Antibody Fv variants against AP-3 complex subunit mu

Hydrophobic side chains sit among acidic and basic ones at this site on AP-3 complex subunit mu (apm3) from Schizosaccharomyces pombe. A binder must cover the oily surface without leaving buried charges unpartnered. Every structure here, and every gain, loss or tie, is a computational estimate rather than a measurement.

Target sequence: TNEFFIHVLERVSAVYQPNGKLAFGTVKSDMECKCQISGMPLLLLSLRPGTKLGNVRFHQSVNLKRWKQHPDQIEFIPPDGKFTLASFQTDFATQKSLPVVVEAKNKLDGRFEVRIRNTGKKSVENLKILITIPQALKSVTVTEGNYIFRASKYTHMEEGILEWSVKKLAWTSPALVLTGFLAPLKKDANSTEESSSYSKLEHLDLQYKLQGSTLHNFKVESLKMLNHPDKKSYKGVKHTIIAQNVSFR

Starting Fv: VH: EVQLVQSGAEVKKPGATVKISCKVSGYTFTDYAIHWVQQAPGKGLEWMGRIDPHSGGTHYNQKFQDKATITADKSTDTAYMELSSLRSEDTAVYFCATEIGYFWRYAFDIWGQGTLVTVSS VL: DIQMTQSPSSVSASVGDRVTITCKASQGIDSDVAWYQQKPGKAPKLLIYAASSLQSGVPSRFSGSGSGTDFTLTISSLQPEDFATYYCQQYEDYTFGGGTKVEIK

Computed backbone of the complex, before any changes:
């Protein structure tokens, strides 16, 4: 059987303001392909009309003249097996939102709490929540998943990054909760302050993968074999969003 | 829903003492500080002090250090402010307020309705 | 104590006008500033936190800016319900500005 597979990977970086509004974001995308068509097929990949690909770089087999005349059509002769057909960039639209929402709070007794939930329609995979810890960490509990604390190598302070990992966050799941406790700040010889104070935690980052969704109106409309019009082939298209750097500051 | 409900208005004579209450609901009382704010008639807001209901620790504005005593009762989820040796210039509305400790927020999120204390002969 | 010098003390403006209120801190306080609206007989209401972040439910005509020592609250198109007194507050030791009374007309 002659088959051609396309995996569109959208890698997202975003920064949200304290009020929850998107400050900025970018999407770097790749069309990863696998060709299992015999011979030397001349393929025409058509995208949704009006699609714009920013800063696009094509595989060397792409007919750039056709693309310049018809920027929703990619004509090429694929190599056998895996290759990257195109790499491109688009702006992250301000009316779009990522499905993982976070509520994070500090408490007076040195306790902090991070709540996460999935507001989308698809499961979120390989979720990591990275929390900057500015003082000694006493204990951590999670309702699901695992955690590890990675201490800073370059300070004599007990600061570092707390990494909370969740394999899957289903869209039907209740909010997941991490609760942590900070140890009190140590009194030094030059201080008259009480030793039971706590720094506020202010920063966290997210990483995750979301299958079967896209942040843009990007769509593969068709794939045709121009040099063998009577020959049929199967086309499979898959979309994955990889949230690499989603921060709140 | 988070609420701070204060005791009712008071009329006092000079030299008396008044104790204003601030009852908390909608969150665990010991999680967040309770602050007190004075507003004299026709004047602005002035921070008086705060209490950590978990430890009982207090911190006062120096101006009010000898006037106000802030306490908390964990069993009733209620903070109190006692004003002693009342004078006519202590006539004001007194507010309690709390801050919810979101990672990226510094503000008094929730305020009580205010308690008018009138000191008159 | 960190002093917050708020200006002007009052402003008279028409509906639709842009109103700007400033606060200056006596020393650097990063972005640790909140802005409150207070109507007569009511408790203050939080508008802006962290100098520029809009509290949930507050109309988008309100905005805040600044860092360090100089902070600004802006009402982009004044509405009749914006008649109130506005206060800045710094979070290091909780000092409020003196207030700005906004009068419509």
């Amino acid at each position: 059987t002659n088959e051609f597979f396309i995996h569109v990977l959208e890698r997202v970086s975003a920064v949200y303001q304290p009020n929850g509004k998107l400050a900025f974001g970018t999407v770097k995308s790749d069309m990863e392909c696998k060709c299992q068509i015999s011979g030397m097929p001349l393929l025409l990949l058509s995208l949704r009309p009006g699609t714009k690909l920013g800063n696009v770089r094509f595989h060397q087999s792409v007919n750039l003249k056709r693309w310049k005349q018809h920027p929703d059509q990619i004509e090429f002769i694929p190599p056998d097996g895996k290759f990257t057909l195109a790499s491109f960039q688009t702006d992250f639209a301000t009316q779009k939102s990522l499905p993982v929402v976070v509520e994070a709070k500090n408490k007076l007794d040195g306790r902090f709490e991070v709540r996460i939930r999935n507001t989308g329609k698809k499961s979120v995979e390989n979720l990591k929540i990275l929390i900057t810890i500015p003082q000694a960490l006493k204990s951590v509990t999670v309702t699901e998943g695992n955690y590890i604390f990675r201490a800073s190598k370059y300070t004599h302070m007990e600061e570092g990054i707390l990494e909370w990992s969740v394999k899957k966050l289903a869209w039907t799941s209740p909010a997941l909760v991490l609760t942590g406790f900070l140890a009190p700040l140590k009194k030094d010889a030059n201080s008259t302050e009480e030793s039971s104070s706590y720094s506020k935690l202010e920063h966290l980052d997210l990483q995750y993968k979301l299958q079967g969704s896209t942040l843009h109106n990007f769509k593969v409309e068709s794939l045709k074999m121009l040099n063998h019009p009577d020959k049929k082939s199967y086309k499979g298209v898959k979309h994955t969003i990889i949230a690499q750097n989603v921060s709140f500051r | 829903e988070v609420q701070l409900v204060q005791s009712g208005a008071e009329v006092k004579k000079p030299g008396a003492t008044v104790k204003i209450s601030c009852k908390v609901s909608g969150y665990t009382f010991t999680d967040y500080a309770i602050h007190w704010v004075q507003q004299a008639p026709g004047k602005g807001l002035e921070w008086m002090g705060r209490i950590d209901p978990h430890s009982g620790g207090t911190h006062y504005n120096q101006k009010f250090q000898d006037k106000a005593t802030i306490t908390a009762d964990k069993s009733t989820d209620t903070a109190y402010m006692e004003l002693s040796s009342l004078r006519s210039e202590d006539t004001a509305v007194y507010f309690c307020a709390t801050e919810i400790g979101y990672f990226w927020r510094y503000a008094f999120d929730i305020w009580g309705q205010g308690t008018l204390v009138t000191v008159s002969s | 104590d960190i002093q917050m010098t708020q200006s002007p003390s009052s402003v008279s403006a028409s509906v639709g006008d842009r109103v700007t209120i400033t606060c200056k801190a006596s020393q650097g306080i990063d972005s640790d500033v909140a802005w409150y609206q207070q109507k007569p007989g009511k408790a203050p209401k939080l508008l802006i936190y962290a100098a520029s972040s809009l509290q949930s439910g507050v109309p988008s005509r309100f905005s805040g800016s600044g860092s360090g020592t100089d902070f600004t609250l802006t009402i982009s198109s004044l509405q009749p319900e914006d008649f109130a007194t506005y206060y800045c507050q710094q979070y290091e030791d909780y000092t409020f500005g003196g207030g700005t009374k906004v009068e419509i007309k």

Numbering runs sequentially along each chain. Binder residues are marked heavy or light, and all others belong to the target. Each candidate is compared with the parent sequence, the best design so far.

1. Heavy Asp52, in CDR-H2, has no assignable contacts because the starting Fv cannot be placed reliably on the target. How should heavy p.Asp52Trp rank against the parent sequence? Below it, by prediction. The candidate's placement is also uncertain, so contacts cannot explain the loss.

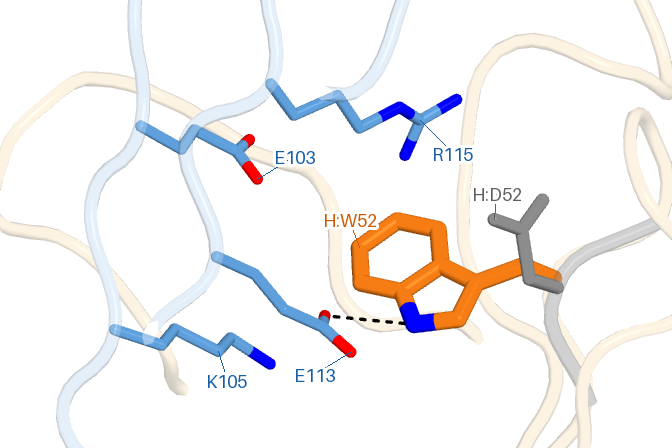
Heavy p.Asp52Trp is shown with target Glu103, Lys105, Glu113 and Arg115 in blue, the old side chain gray and the new orange, with the old binder overlaid on the new pose. Here and below, any dashes link polar atoms that lie close in one sampled model; only those that persist from model to model count as bonds in the text.

2. Heavy Trp104, in CDR-H3, likewise has no dependable contacts. Does heavy p.Trp104Met give better affinity? No, predicted affinity is poorer. No reliable binding mode emerges, so a need for the large ring is only a guess.

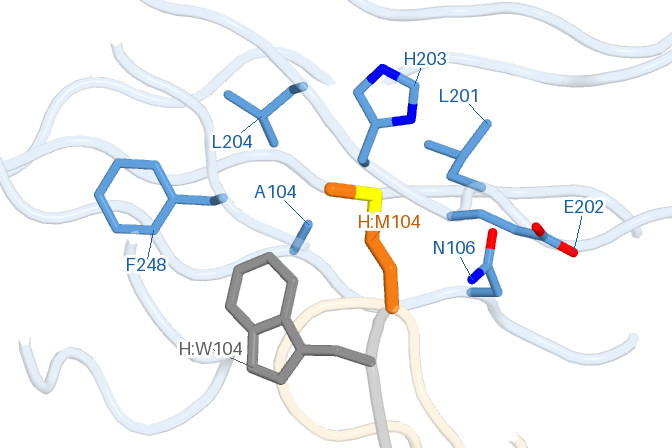
Heavy p.Trp104Met is shown with target Ala104, Leu204 and Phe248.

3. Heavy Asp52 still has no defined partner. Weaker or stronger: the binder with heavy p.Asp52Asn? Stronger, as modelled, and this becomes the parent sequence. The Fv now adopts a credible position, with heavy Asn52 against Leu108. Removing a negative charge without adding bulk may be what helps.

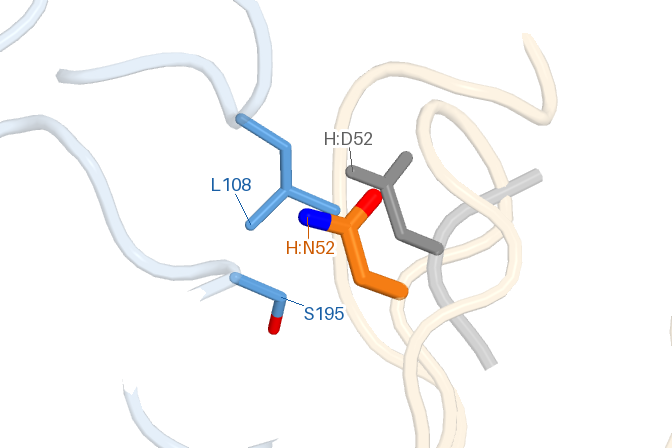
Heavy p.Asp52Asn is shown with target Leu108 and Ser195.

4. Heavy Ala33, in CDR-H1, grazes Leu108, and heavy Arg50, in CDR-H2, forms a salt bridge with Glu193. Is the candidate with heavy p.Ala33Phe and heavy p.Arg50Asn a weaker or stronger partner? Neither, by prediction, so the parent sequence stays. Heavy Phe33 and heavy His54 rest against Leu108, while heavy Asn50 finds no lasting partner. Added packing may offset the lost bridge.

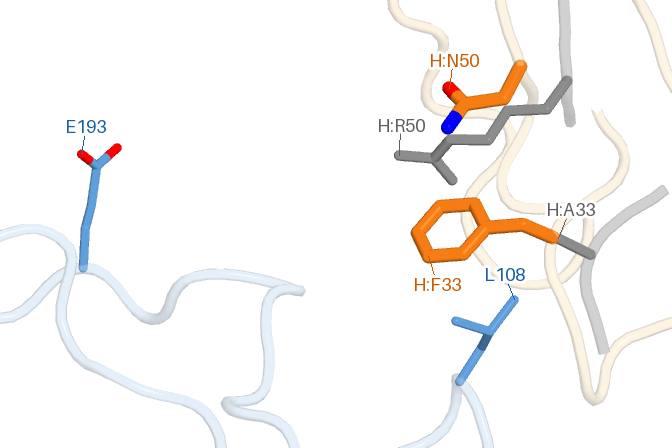
Heavy p.Arg50Asn and heavy p.Ala33Phe are shown with target Leu108 and Glu193.

5. Heavy Ala33 only brushes Leu108, as heavy Thr58 in CDR-H2 does Thr192. Where should heavy p.Ala33His with heavy p.Thr58Tyr rank? Below the parent sequence, as computed. Heavy His33 meets Leu108 and hydrogen-bonds to Glu194, as does the backbone of heavy Tyr58. Heavy Arg50 switches from Glu193 to Glu194, and CDR-H3 trades backbone hydrogen bonds to Lys200 for a salt bridge. This rearrangement may cost more than it returns, but neither swap can be blamed alone.

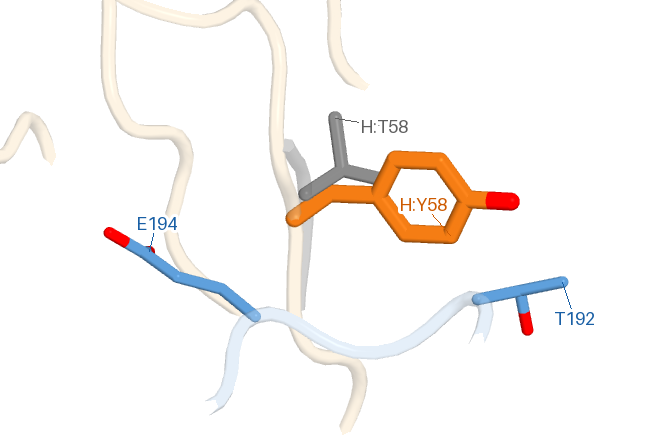
Heavy p.Thr58Tyr is shown with target Thr192 and Glu194.

6. In CDR-H3, heavy Trp104 nestles among Pro18, Ala104, Leu204, Phe248 and Arg249, while heavy Tyr106 lies against Lys200 and hydrogen-bonds to Glu202. Do heavy p.Trp104Leu and heavy p.Tyr106Gln together improve affinity? No, predicted affinity is far poorer. The Fv can no longer be placed reliably, suggesting that one or both rings anchor it.

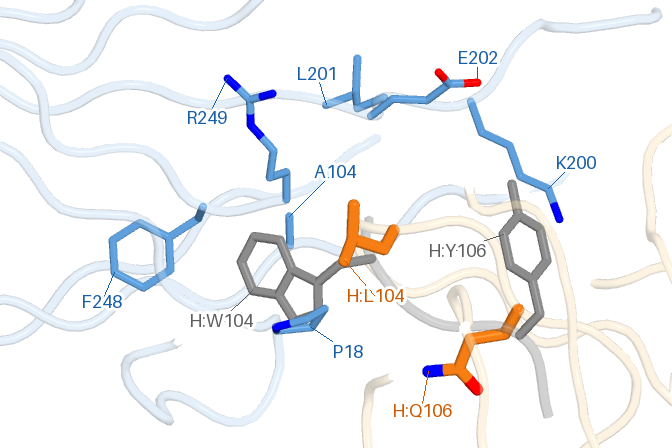
Heavy p.Trp104Leu and heavy p.Tyr106Gln are shown with target Pro18, Lys200, Glu202 and Phe248.

7. Heavy Ala33 scarcely reaches Leu108, and light Asp32, in CDR-L1, has no consistent target contact. Weaker or stronger: the binder with heavy p.Ala33Tyr and light p.Asp32Tyr? Stronger, by prediction, and both swaps carry forward. Heavy Tyr33 presses against Leu108 and hydrogen-bonds to Glu194, while light Tyr32 hydrogen-bonds to Glu202. Heavy His54 also reaches Leu108, although heavy Arg50 loses its bridge to Glu193. Tyrosine's reach and hydroxyl plausibly suit these acidic loops, but the credit cannot be divided.

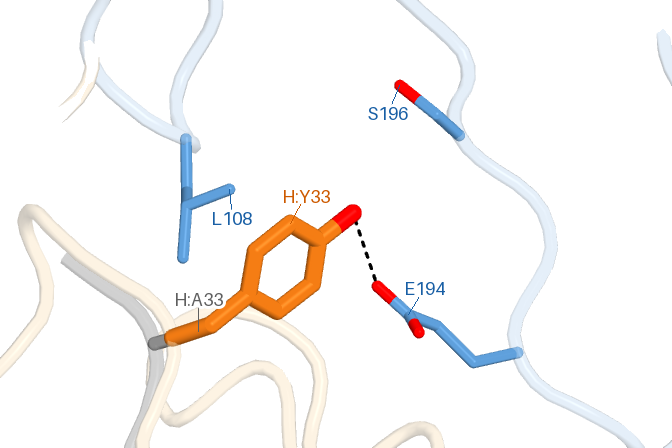
Heavy p.Ala33Tyr is shown with target Leu108, Glu194 and Ser196.

8. Heavy Phe103, in CDR-H3, pairs its backbone with Ala104 and also contacts Lys105, Asn106, Phe112, Val114, Leu201 and Glu202. Is the heavy p.Phe103Val candidate a weaker or stronger partner? Weaker, the predictions suggest. Valine keeps the backbone hydrogen bond but fits against only Ala104 and Leu201. It probably underfills a largely hydrophobic space, despite new contacts elsewhere.

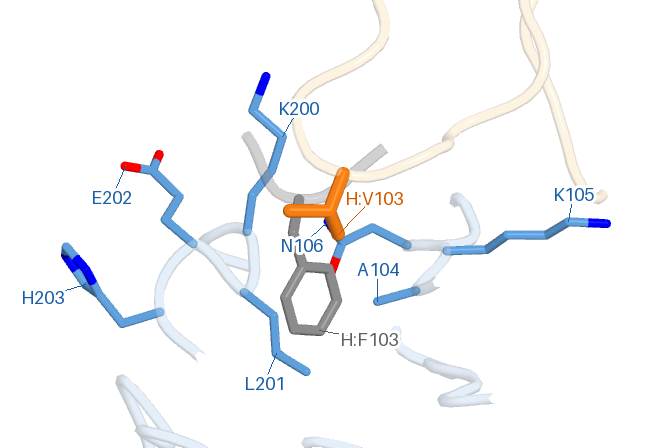
Heavy p.Phe103Val is shown with target Ala104, Lys105, Asn106 and Leu201.

9. Heavy His59, in CDR-H2, skims Glu193 and Glu194. How should heavy p.His59Glu rank? Level with the parent sequence in predicted binding, so it is not kept. The glutamate makes no persistent target contact, which may explain why its charge is tolerated.

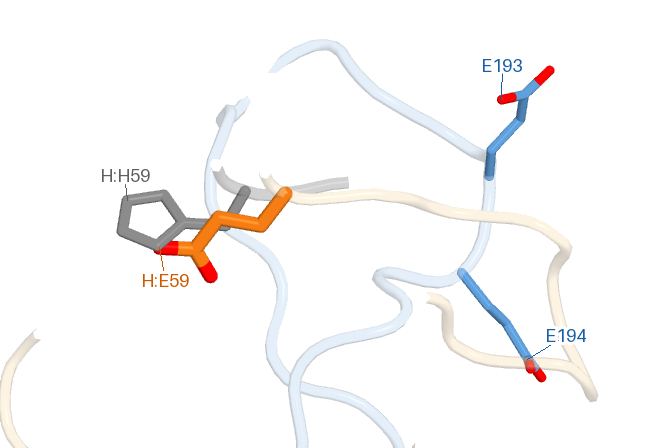
Heavy p.His59Glu is shown with target Glu193 and Glu194.

10. Heavy His59 remains in faint contact with those glutamates. Does heavy p.His59Asp give better affinity? No, predicted affinity is about equal, and histidine stays. Aspartate lies against the like-charged Glu193, while heavy Tyr33 gains hydrogen bonds to Glu193 and Ser195. These bonds may balance the repulsion and some lost CDR-H3 packing.

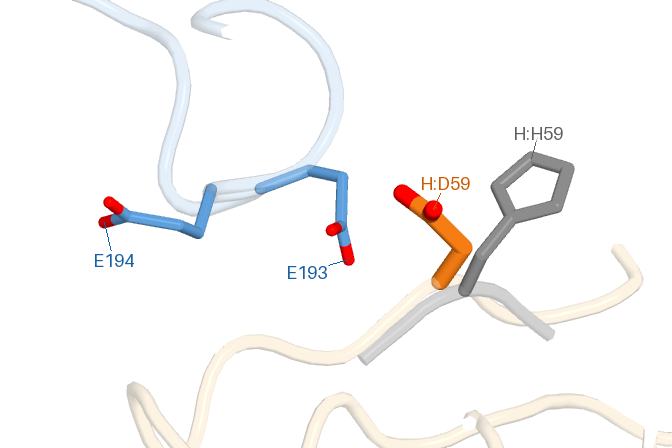
Heavy p.His59Asp is shown with target Glu193 and Glu194.

11. Heavy His59 again starts at the fringe of Glu193 and Glu194. Weaker or stronger: the binder with heavy p.His59Asn? Slightly stronger, as modelled, and the swap joins the parent sequence. Asparagine settles against Glu194 and hydrogen-bonds to its backbone, and heavy Ser55 also gains a bond to Glu194. A short amide probably fits this loop without bringing another negative charge.

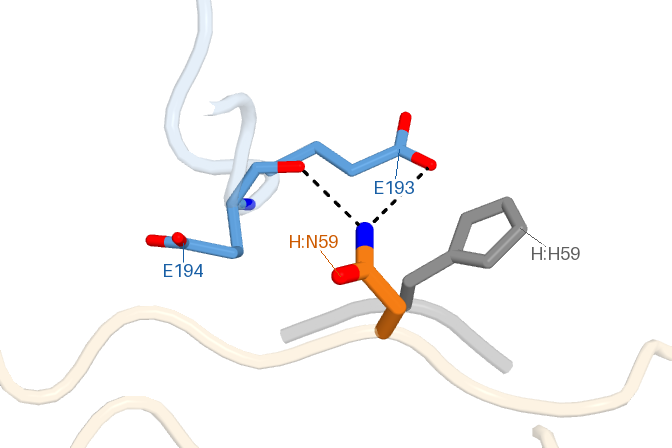
Heavy p.His59Asn is shown with target Glu193 and Glu194.

12. Heavy Asn52 now touches Leu108 and hydrogen-bonds to Glu194, whose backbone pairs with that of heavy Thr58. Do heavy p.Asn52Lys and heavy p.Thr58Met make a weaker or stronger partner? Weaker, it appears from the modelling. Heavy Lys52 lies along Leu108 and Ser196, and heavy Met58 hardly reaches Glu194. Both positions lose their bonds to Glu194, as do heavy Tyr33 and heavy Ser55. One or both longer side chains probably disrupt this network, despite lysine's complementary charge.

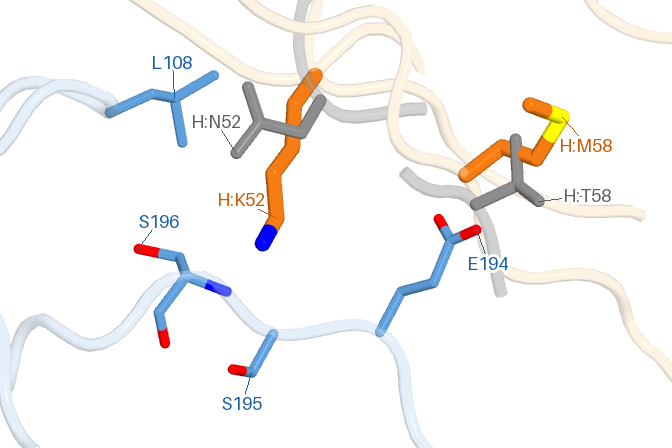
Heavy p.Asn52Lys and heavy p.Thr58Met are shown with target Leu108, Glu194 and Ser196.

13. Heavy Asp31, in CDR-H1, forms salt bridges with Lys107 and Arg111 and a backbone hydrogen bond with Leu108. Where should heavy p.Asp31Gln rank? Far below the parent sequence, by prediction. Glutamine still touches Lys107 and keeps the backbone bond, but the bridges vanish, and heavy Tyr33 and heavy Asn52 lose their bonds to Glu194. The negative charge seems to provide a hold that new hydrogen bonds elsewhere cannot replace.

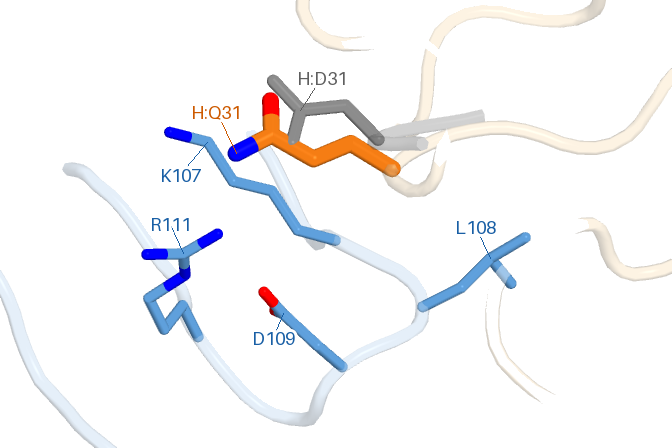
Heavy p.Asp31Gln is shown with target Lys107, Leu108 and Arg111.

14. Heavy Tyr33 covers Leu108 and hydrogen-bonds to Glu194, while heavy Asn59 bonds to that glutamate's backbone. Do heavy p.Tyr33Phe and heavy p.Asn59Tyr improve affinity? No, computed affinity is poorer. Heavy Phe33 retains only Leu108. Heavy Tyr59 hydrogen-bonds to Glu194, but heavy Asn52 lets go of it. The missing hydroxyl, the added bulk or both could be responsible.

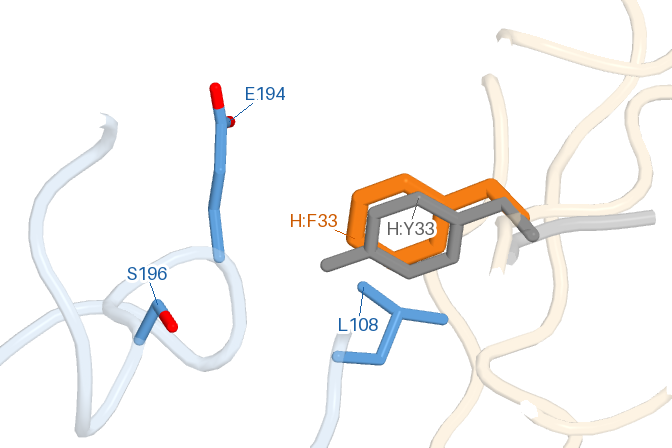
Heavy p.Tyr33Phe is shown with target Leu108, Glu194 and Ser196.

The best design overall is candidate 11, carrying heavy p.Ala33Tyr, heavy p.Asp52Asn, heavy p.His59Asn and light p.Asp32Tyr. Its predicted binding is far better than the starting Fv's, and its interface is modelled with moderate confidence.

Final Fv: VH: EVQLVQSGAEVKKPGATVKISCKVSGYTFTDYYIHWVQQAPGKGLEWMGRINPHSGGTNYNQKFQDKATITADKSTDTAYMELSSLRSEDTAVYFCATEIGYFWRYAFDIWGQGTLVTVSS VL: DIQMTQSPSSVSASVGDRVTITCKASQGIDSYVAWYQQKPGKAPKLLIYAASSLQSGVPSRFSGSGSGTDFTLTISSLQPEDFATYYCQQYEDYTFGGGTKVEIK

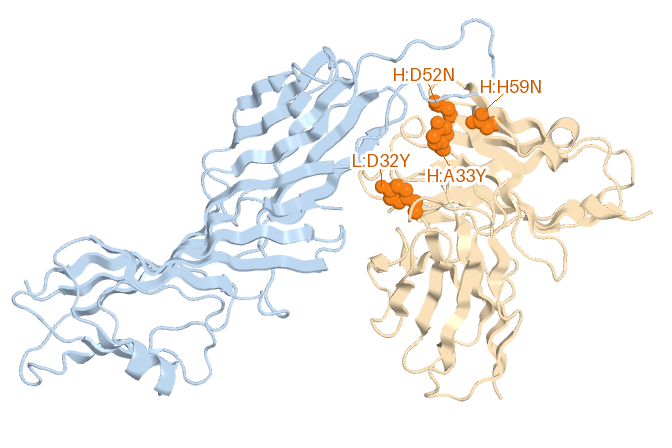
The whole final complex is shown with the target pale blue, the binder pale orange and side chains that differ from the start as orange spheres.

The predictions favor an aromatic CDR-H3, with heavy Phe103 reaching Phe112, Val114 and Leu201, and heavy Trp104 against Pro18, Leu204 and Phe248. They also favor a negative charge at heavy position 31, facing Lys107 and Arg111. Around Leu108 and Glu194, they prefer neutral hydrogen-bonding side chains: tyrosine at heavy 33 and compact amides at heavy 52 and, by a slight margin, heavy 59. Heavy Tyr106 and light Tyr32 supply hydrogen bonds to Glu202, although they, like heavy Tyr33, are tested only in paired swaps. The changes to avoid are shrinking the CDR-H3 rings, neutralizing heavy Asp31, and placing charge or bulk at heavy position 52.